Reshaping an antibody against an MmcQ/YjbR family protein

The target sequence: MTRGELDAICAALPGAHNVIQWGGASVWKVGGEKGKVFAIHSDWGGEGVVLKPTEMTREIWRDAPGVGLAPYLGRAGWIRIEAGAMAPDDLRALIEASHAINAAKLTKAKRREIGL

The starting antibody Fv, heavy and light variable domains: VH: QVQLVQSGAEVKKPGSSVKVSCKASGGSGSFLSLSWVRQAPGQGLEWMGWIATIIDYTNYAQKFQGRVIITADESSNTAYMELNSLKSEDTAVYYCAKGDERSDDDRDPYYDFIFGIWGQGTMVTVSS VL: DIVLTQTPLSLPVSLGDQASISCRSSQSLVDSKGNNNLHWYLQKPGQSPKLLIYKASNRASGVPDRFSGSGSGTDFTLKISRVEAEDLGVYFCSQDLVNSPLTFGAGTKLELK

Predicted complex (target, then binder):
């Protein structure tokens, strides 16, 4: 999956907002500029995508090649997926799940505002 | 050459609160995660908790849960540790600490808590 | 929580001596990548701790080669081949295994006889 394809997936999600931060990392938030991060595309430990999985998803992918704990965020349960390590449909599903997990942290008012 | 500079020493009464600051400067000048560690006089080191600024996530050692609040202001590259309901046993030097930056080969998440960079420490004295 | 037990708690030396400090963990510190998540710090009087050794055996930048770390699993050792005056202070081991809160050993004071 190319960076452009990844960005298109993220941009299509409700309330998605993109910023470039921390030395060129592409940071996707739900709920606007002050929202919750749900995906990061960066070269932290190599080019890849950082996102929050469910506990079950993390166990399924724990031993998969090119999937590991995220830099800086691994203790918070975030994973990093190397570029090319995951089929596009699987990666889309994980991005959507990460968006849902982080959108649930928004206030009810904010969720209604972005149509959730 | 990242440096962590902490606020000055404080004297507090039991039952009050203290808020210690830790400002990152030099090098990149920013921090993505930061821990707070304290040391009572003549005692060992005690990890209090940590913040991942990217995702605004905090996690505290069980001993401090409910009394400690760790925050960060990314615009000023400053983190804060607030400890409430102070007791005499909270008398300690309070440090902020972080992992230093490493090559791409060393960007393993297991380096995040290898504290290569420490603040100078803030003495907090709790006495009546 | 993972308990780190340091021995000895006090280690009197003469300058030029070899010194050896032990750190034992209540459980294995080996992670899924095979790394030993045990680190060593030196705190000199009136100063902040300074990282010496990370992941059991790797010297931090600027640390002299007279310092060496070894061990795996639950048993770890820090050695100083020739103690110098600047080496005096308190040595702490620490662990950062991802599934547990960070903990430190109680410290070993390296002091002159």
């Amino acid at each position: 999956m190319t960076r452009g394809e990844l960005d298109a997936i993220c941009a299509a999600l409700p309330g998605a907002h993109n910023v470039i931060q921390w030395g060129g990392a592409s940071v996707w938030k739900v709920g606007g500029e002050k929202g919750k991060v749900f995906a990061i595309h960066s070269d932290w430990g190599g080019e890849g995508v950082v996102l929050k999985p469910t506990e079950m998803t993390r166990e399924i992918w724990r031993d998969a090649p090119g999937v590991g704990l995220a830099p800086y965020l691994g203790r918070a349960g975030w994973i990093r997926i190397e570029a090319g390590a995951m089929a596009p449909d699987d990666l889309r599903a994980l991005i959507e799940a990460s968006h849902a997990i982080n959108a649930a942290k928004l206030t009810k008012a904010k969720r209604r505002e972005i149509g959730l | 050459q990242v440096q962590l500079v902490q606020s000055g020493a404080e004297v507090k009464k039991p039952g009050s609160s203290v808020k210690v600051s830790c400002k990152a400067s030099g090098g990149s000048g920013s921090f993505l995660s930061l821990s707070w560690v304290r040391q009572a006089p003549g005692q060992g080191l005690e990890w209090m908790g940590w913040i991942a600024t990217i995702i605004d996530y905090t996690n505290y050692a069980q001993k401090f849960q409910g009394r400690v609040i760790i925050t960060a202001d990314e615009s000023s590259n400053t983190a804060y540790m607030e400890l409430n309901s102070l007791k005499s046993e909270d008398t300690a030097v309070y440090y902020c600490a972080k992992g230093d930056e490493r090559s791409d080969d060393d960007r393993d998440p297991y380096y995040d808590f290898i504290f290569g960079i420490w603040g100078q420490g803030t003495m907090v004295t709790v006495s009546s | 929580d993972i308990v780190l037990t340091q021995t000895p708690l006090s280690l009197p030396v003469s300058l030029g001596d070899q010194a050896s400090i032990s750190c034992r963990s209540s459980q294995s510190l080996v992670d899924s990548k095979g790394n030993n998540n045990l680190h060593w710090y030196l705190q000199k009087p009136g100063q902040s701790p300074k990282l010496l050794i990370y992941k059991a055996s790797n010297r931090a930048s600027g640390v002299p080669d007279r310092f060496s770390g070894s061990g795996s699993g639950t048993d770890f050792t820090l050695k100083i081949s020739r103690v110098e005056a600047e080496d005096l202070g308190v040595y702490f081991c620490s662990q950062d295994l991802v599934n547990s809160p960070l903990t430190f050993g109680a410290g070993t004071k390296l002091e002159l006889k």

The target was an MmcQ/YjbR family DNA-binding protein from Pikeienuella. The site combined aromatic loop residues (Trp22, Trp44, Tyr72, Trp78), aliphatic ones (Val37, Leu69, Leu73) and the helical Arg75 and Ala76. The heavy chain supplied most of the nonpolar contact, while the backbone of the light chain's CDR-L3 hydrogen-bonded to Arg75.

Every structure and outcome here was computed, and none was measured. Numbering runs sequentially along each chain, and antibody residues are labelled heavy or light. Each design was compared with the parent sequence, the best one up to that point.

The first design, heavy I55G + R107F, was predicted to be harmful. Heavy Ile55 had rested against the target's Val37, Leu73 and Trp78, whereas glycine, with no side chain, made no lasting contact. Heavy position 107 remained peripheral, and the antibody shifted on the target. Uncovering that hydrophobic patch was a plausible cause, though the substitutions were not separated.

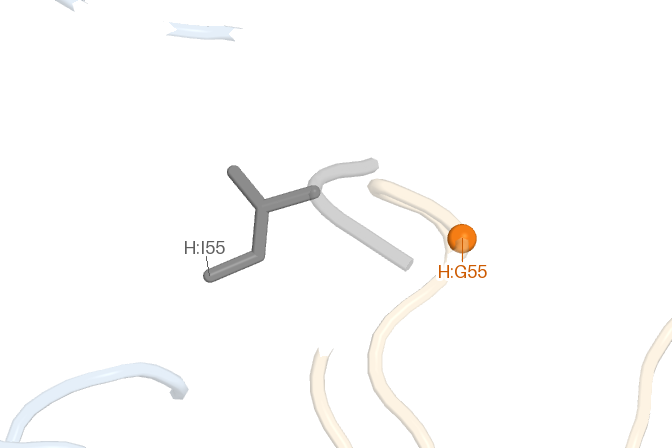
Heavy I55G, with the old binder overlaid on the new pose, the old side chain gray and the new residue orange; target residues, blue in these close-ups, are too distant to appear. Only one of the repeated predictions is pictured each time, with dashes for its possible hydrogen bonds; some don't hold up in repeat predictions, and the text doesn't count them.

Light V98T was predicted to be harmless, but brought no gain. Valine had touched the target's Leu69 and Arg75 and made a backbone hydrogen bond to the arginine. The similarly shaped, more polar threonine only grazed Arg75, suggesting that those contacts were dispensable.

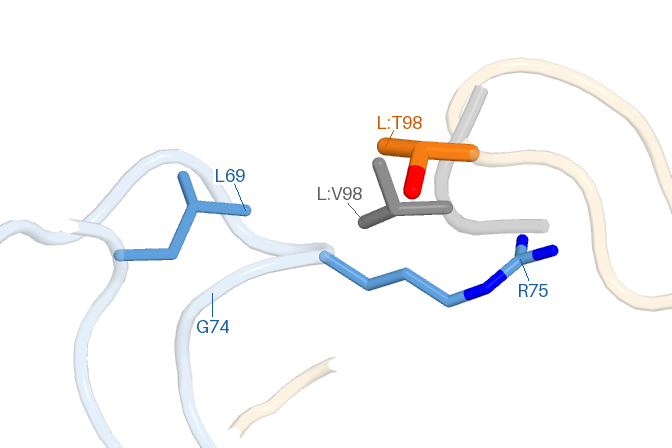
Light V98T with target Leu69, Gly74 and Arg75.

With heavy I54W + R107S, the modelled interaction became much weaker. Heavy Ile54 had nestled among the target's Trp22, Trp44 and Leu73, but the new complex could not be placed reliably. Tryptophan may have been too bulky there, although a contribution from losing the arginine could not be excluded.

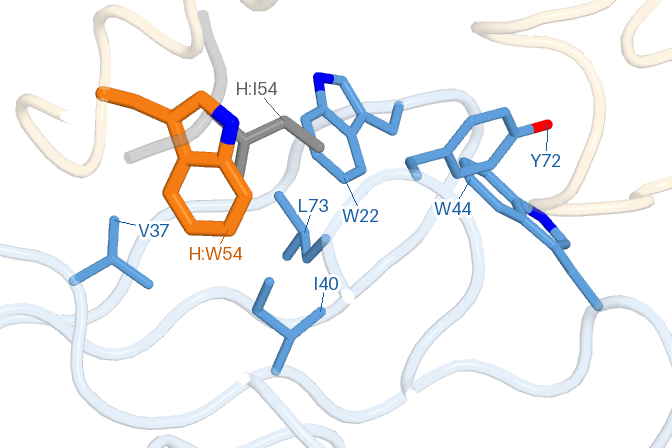
Heavy I54W with target Trp22, Val37, Ile40, Trp44, Tyr72 and Leu73.

Combining heavy I54L + P109S with light N99D + S100Q left the modelled interaction about the same. Heavy Leu54 kept the target's Trp22 and exchanged Trp44 and Leu73 for Val37 and Ile40, while heavy Ser109 retained Leu69 and Pro71. Light Asp99 and Gln100 only brushed the target, and the backbone hydrogen bonds from light positions 98 and 100 to Arg75 disappeared. Position 54 apparently accepted another aliphatic residue of the same size.

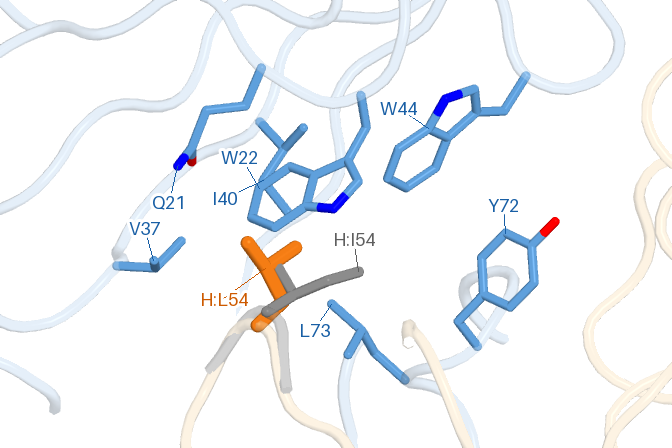
Heavy I54L with target Gln21, Trp22, Val37, Ile40, Trp44, Tyr72 and Leu73.

Heavy L32M + I55Y was predicted to be very harmful. Heavy Leu32 had lain against the target's Trp22, Trp44 and Tyr72, and heavy Ile55 against the Val37 patch. No trustworthy arrangement emerged afterwards. Tyrosine might have crowded the patch, or flexible methionine might have suited the rings less well.

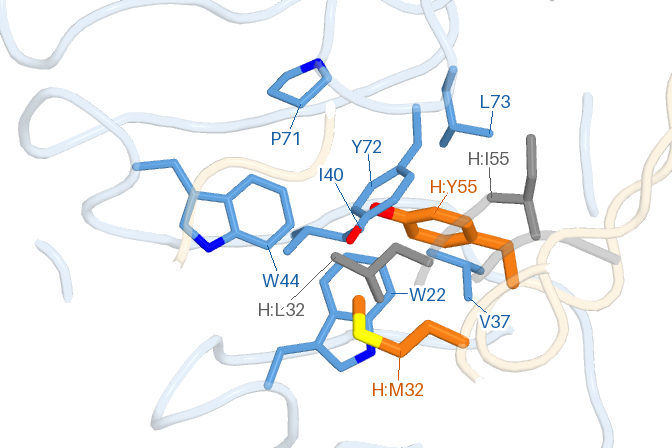
Heavy I55Y and L32M with target Trp22, Val37, Ile40, Trp44, Pro71, Tyr72 and Leu73.

Light D96Q made little difference to the modelled interaction. The backbone hydrogen bond to the target's Arg75 gave way to a faint contact, and heavy Asp112 lost its bond to the Tyr72 backbone. A negative charge at light position 96 therefore seemed unnecessary, even near an arginine.

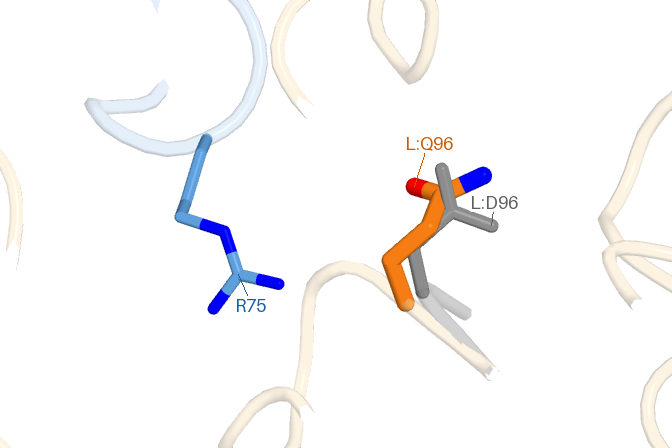
Light D96Q with target Arg75.

For heavy D104P + light S32H, the modelled interaction got stronger, and this became the parent sequence. Neither old residue had held a steady contact. Light His32 now just reached the target's Arg62 and Asp63, while heavy Pro104 stayed clear of the surface. Proline may have stiffened CDR-H3, but the contacts explained little and could not apportion the credit.

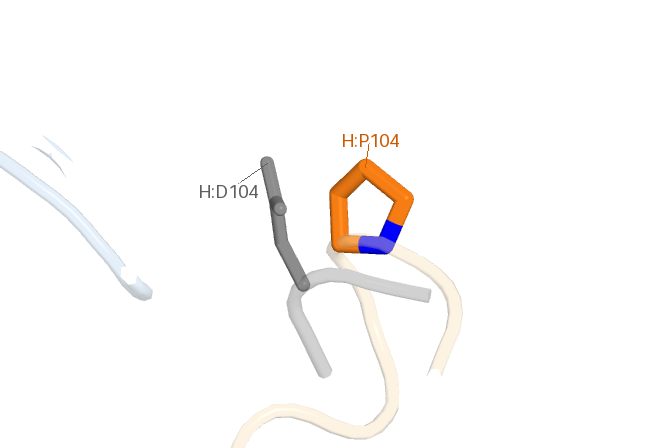
Heavy D104P, with no target residue near enough to be drawn.

Heavy F31I was predicted to be helpful and was carried forward. Phenylalanine had made no stable contact, and isoleucine only skimmed the target's Trp22. Nearby, however, heavy Ser30 gained a hydrogen bond to the Gly23 backbone, heavy Thr53 met Trp22, and heavy Ile54 reached Val27. The smaller side chain probably let its neighbours settle against the target.

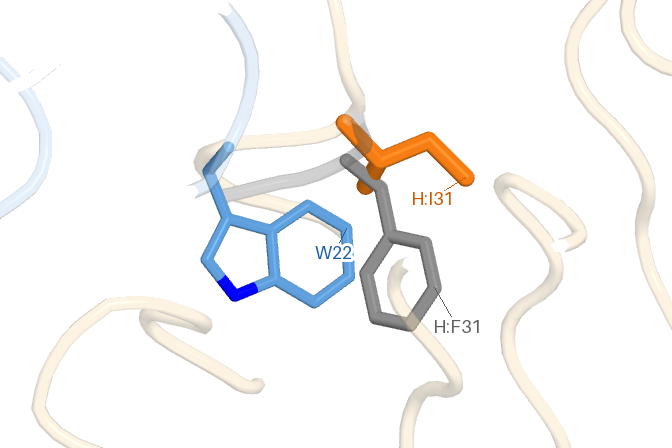
Heavy F31I with target Trp22.

The modelled interaction weakened with heavy W50L + R107F + Y110D + F113Y, so the parent sequence stayed. Heavy Leu50 largely let go of the target's Arg75, heavy Asp110 lost Leu69, and heavy Tyr113 kept Arg75. Heavy Phe107 gained Trp44, Pro71 and Tyr72 but gave up the arginine's salt bridge to Glu82, along with its unfavourable closeness to Arg80. The new aromatic contacts apparently did not offset the losses, which included the bond from heavy Ser30 to Gly23.

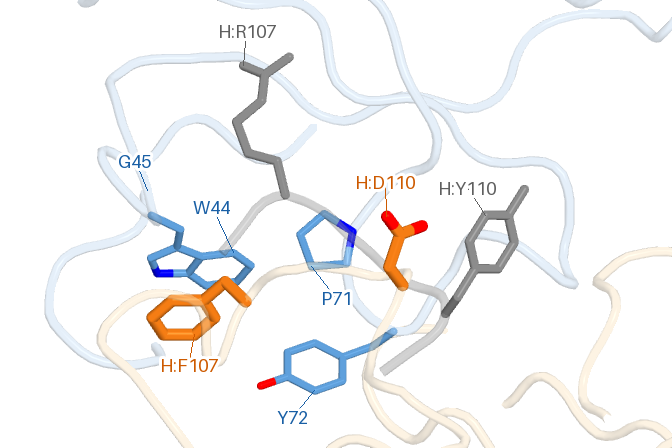
Heavy R107F and Y110D with target Trp44, Gly45, Pro71 and Tyr72, the old binder overlaid on the new pose.

Heavy T53F alone was predicted to do severe harm. Threonine had sat against the target's Trp22, yet phenylalanine found no steady partner. Heavy Ser30 lost its bond to Gly23, and heavy Ile54 lost Val27 and Ile40. The large ring likely disturbed the fit of the surrounding loops.

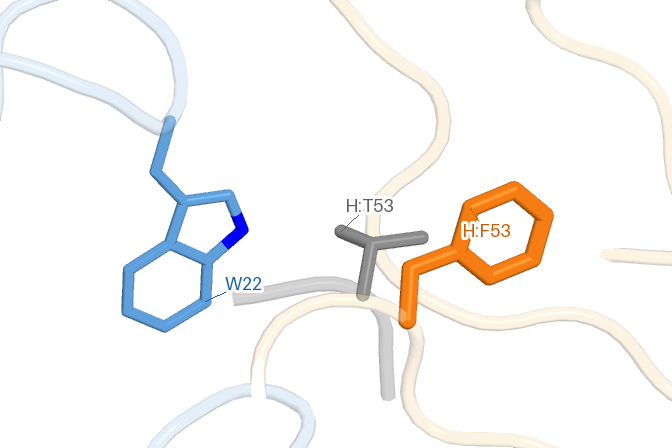
Heavy T53F with target Trp22.

Heavy L32W + Y57V + Y110W + F113Q made the modelled interaction far weaker. Heavy Trp32 kept the target's Trp22 and Tyr72 but lost Trp44, while the other new residues retained their partners, Ala76, Leu69 and Arg75 respectively. The antibody moved, and heavy Ser30, Thr53 and Ile54 all lost contacts. Keeping the same partners evidently did not guarantee the same fit, and no single cause stood out.

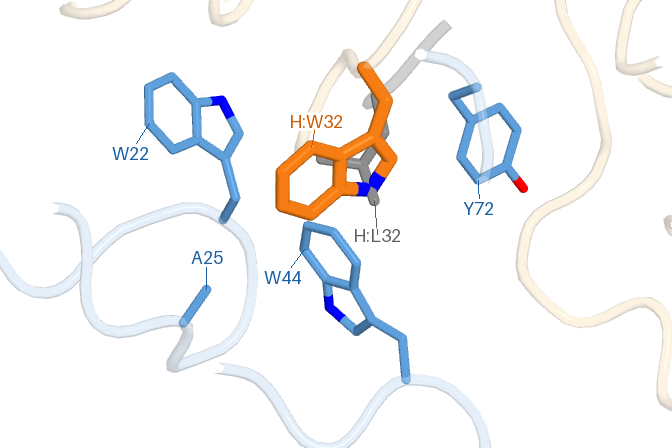
Heavy L32W with target Trp22, Ala25, Trp44 and Tyr72.

Heavy D112M + F113N was predicted to be strongly harmful. Heavy Met112 touched the target's Trp22 and Tyr72 but lacked the aspartate's hydrogen bond to the Tyr72 backbone. Heavy Asn113 lost the phenylalanine's contact with Arg75, and the antibody shifted. Since that hydrogen bond had vanished harmlessly with light D96Q, the missing ring or the methionine's bulk may have mattered more.

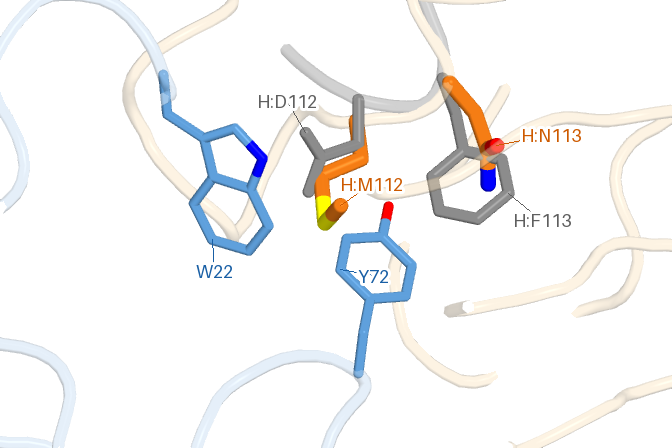
Heavy D112M and F113N with target Trp22 and Tyr72, the old binder overlaid on the new pose.

Heavy I55L was predicted to be harmless and did not replace the parent sequence. Leucine covered the target's Val37, Leu73 and Trp78 as isoleucine had. Beside the glycine and tyrosine designs, this suggested a preference for a medium aliphatic side chain, with either branching pattern.

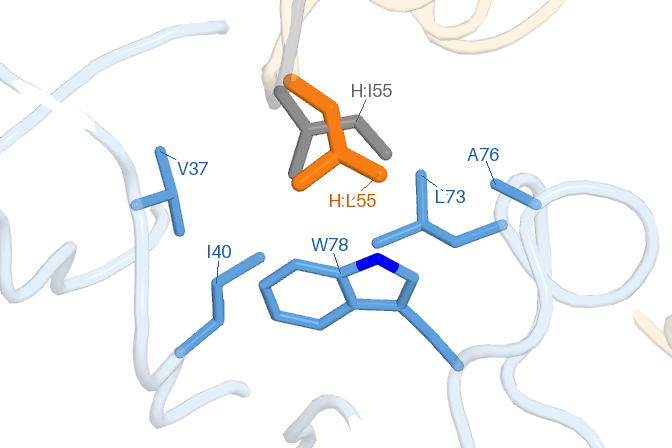
Heavy I55L with target Val37, Ile40, Leu73, Ala76 and Trp78.

After heavy Y57V, the modelled interaction was much weaker. Tyrosine had covered the target's Ala76, which valine hardly reached. Heavy Ser30, Leu32 and Thr53 also lost contacts with Gly23, Trp44 and Trp22 respectively, so the ring may have braced the wider interface. This substitution alone could have accounted for the poor result of the earlier combination containing it.

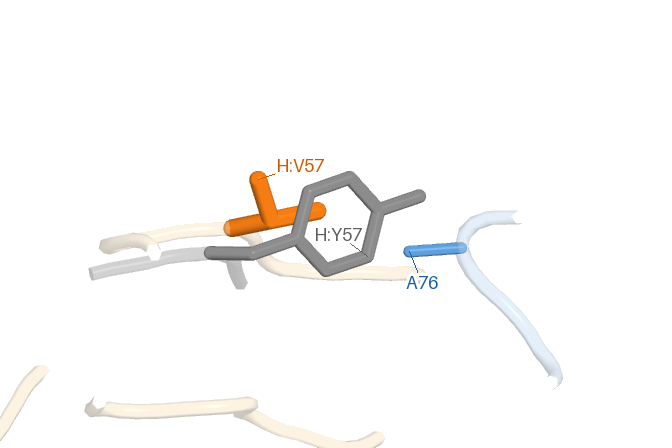
Heavy Y57V with target Ala76.

Heavy G29D + S33Q + I55L + D105R was predicted to be helpful and became the parent sequence. Heavy Asp29 stayed off the target, heavy Gln33 kept Tyr72, and heavy Leu55 kept its patch. Heavy Asp105 had made no steady contact, but arginine formed a salt bridge with the target's Asp43 and backbone hydrogen bonds with Gly45 and Gly46. This charge reversal beside an acidic residue was the likeliest contributor, though it was never tested alone.

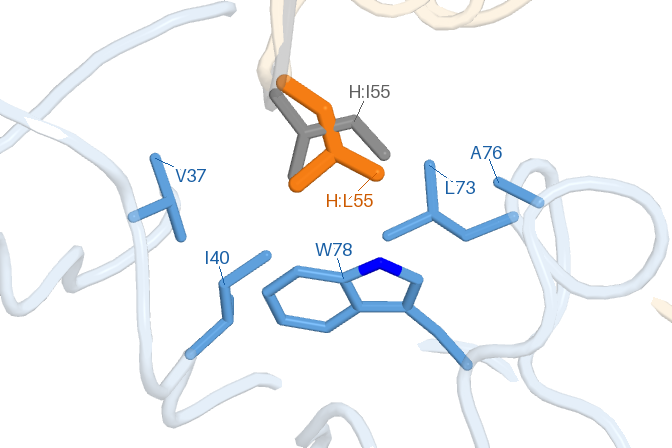
Heavy I55L with target Val37, Ile40, Leu73, Ala76 and Trp78.

That design was the best overall, with a confidently modelled interface and a predicted interaction far stronger than at the start. It carried heavy G29D + F31I + S33Q + I55L + D104P + D105R and light S32H.

The final sequence: VH: QVQLVQSGAEVKKPGSSVKVSCKASGGSDSILQLSWVRQAPGQGLEWMGWIATILDYTNYAQKFQGRVIITADESSNTAYMELNSLKSEDTAVYYCAKGDERSPRDRDPYYDFIFGIWGQGTMVTVSS VL: DIVLTQTPLSLPVSLGDQASISCRSSQSLVDHKGNNNLHWYLQKPGQSPKLLIYKASNRASGVPDRFSGSGSGTDFTLKISRVEAEDLGVYFCSQDLVNSPLTFGAGTKLELK

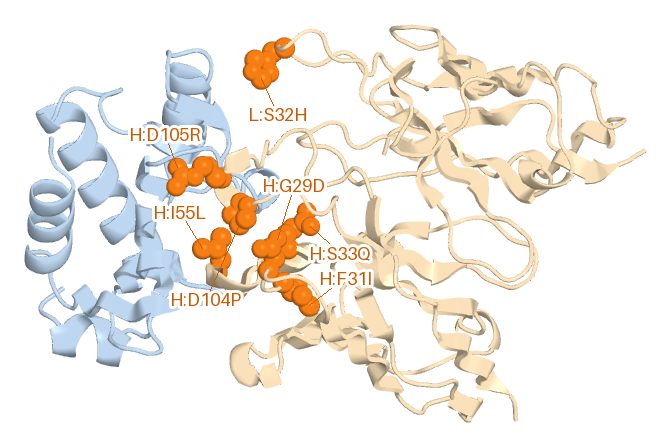
The whole final complex, with the target pale blue, the binder pale orange and side chains that differ from the start as orange spheres.

The predictions favored medium aliphatic side chains against the target's hydrophobic surface: leucine at heavy 32 among Trp22, Trp44 and Tyr72, and isoleucine or leucine at heavy 54 and 55, reaching toward Val37, Leu73 and Trp78. Near Trp22, they preferred isoleucine at heavy 31 and threonine at heavy 53 to phenylalanine, with heavy Ser30 bonded to Gly23. They also favored tyrosine at heavy 57 over Ala76.

Less certainly, they supported aromatics at heavy 50 and 113 against Arg75, arginine at heavy 105 facing Asp43, heavy Pro104 with light His32, and keeping heavy Arg107 and Asp112. CDR-L3 tolerated several substitutions. The changes to avoid were a bulky ring at heavy 53 and valine at heavy 57 and, on evidence from combinations only, large aromatics at heavy 32, 54 or 55 and glycine at heavy 55.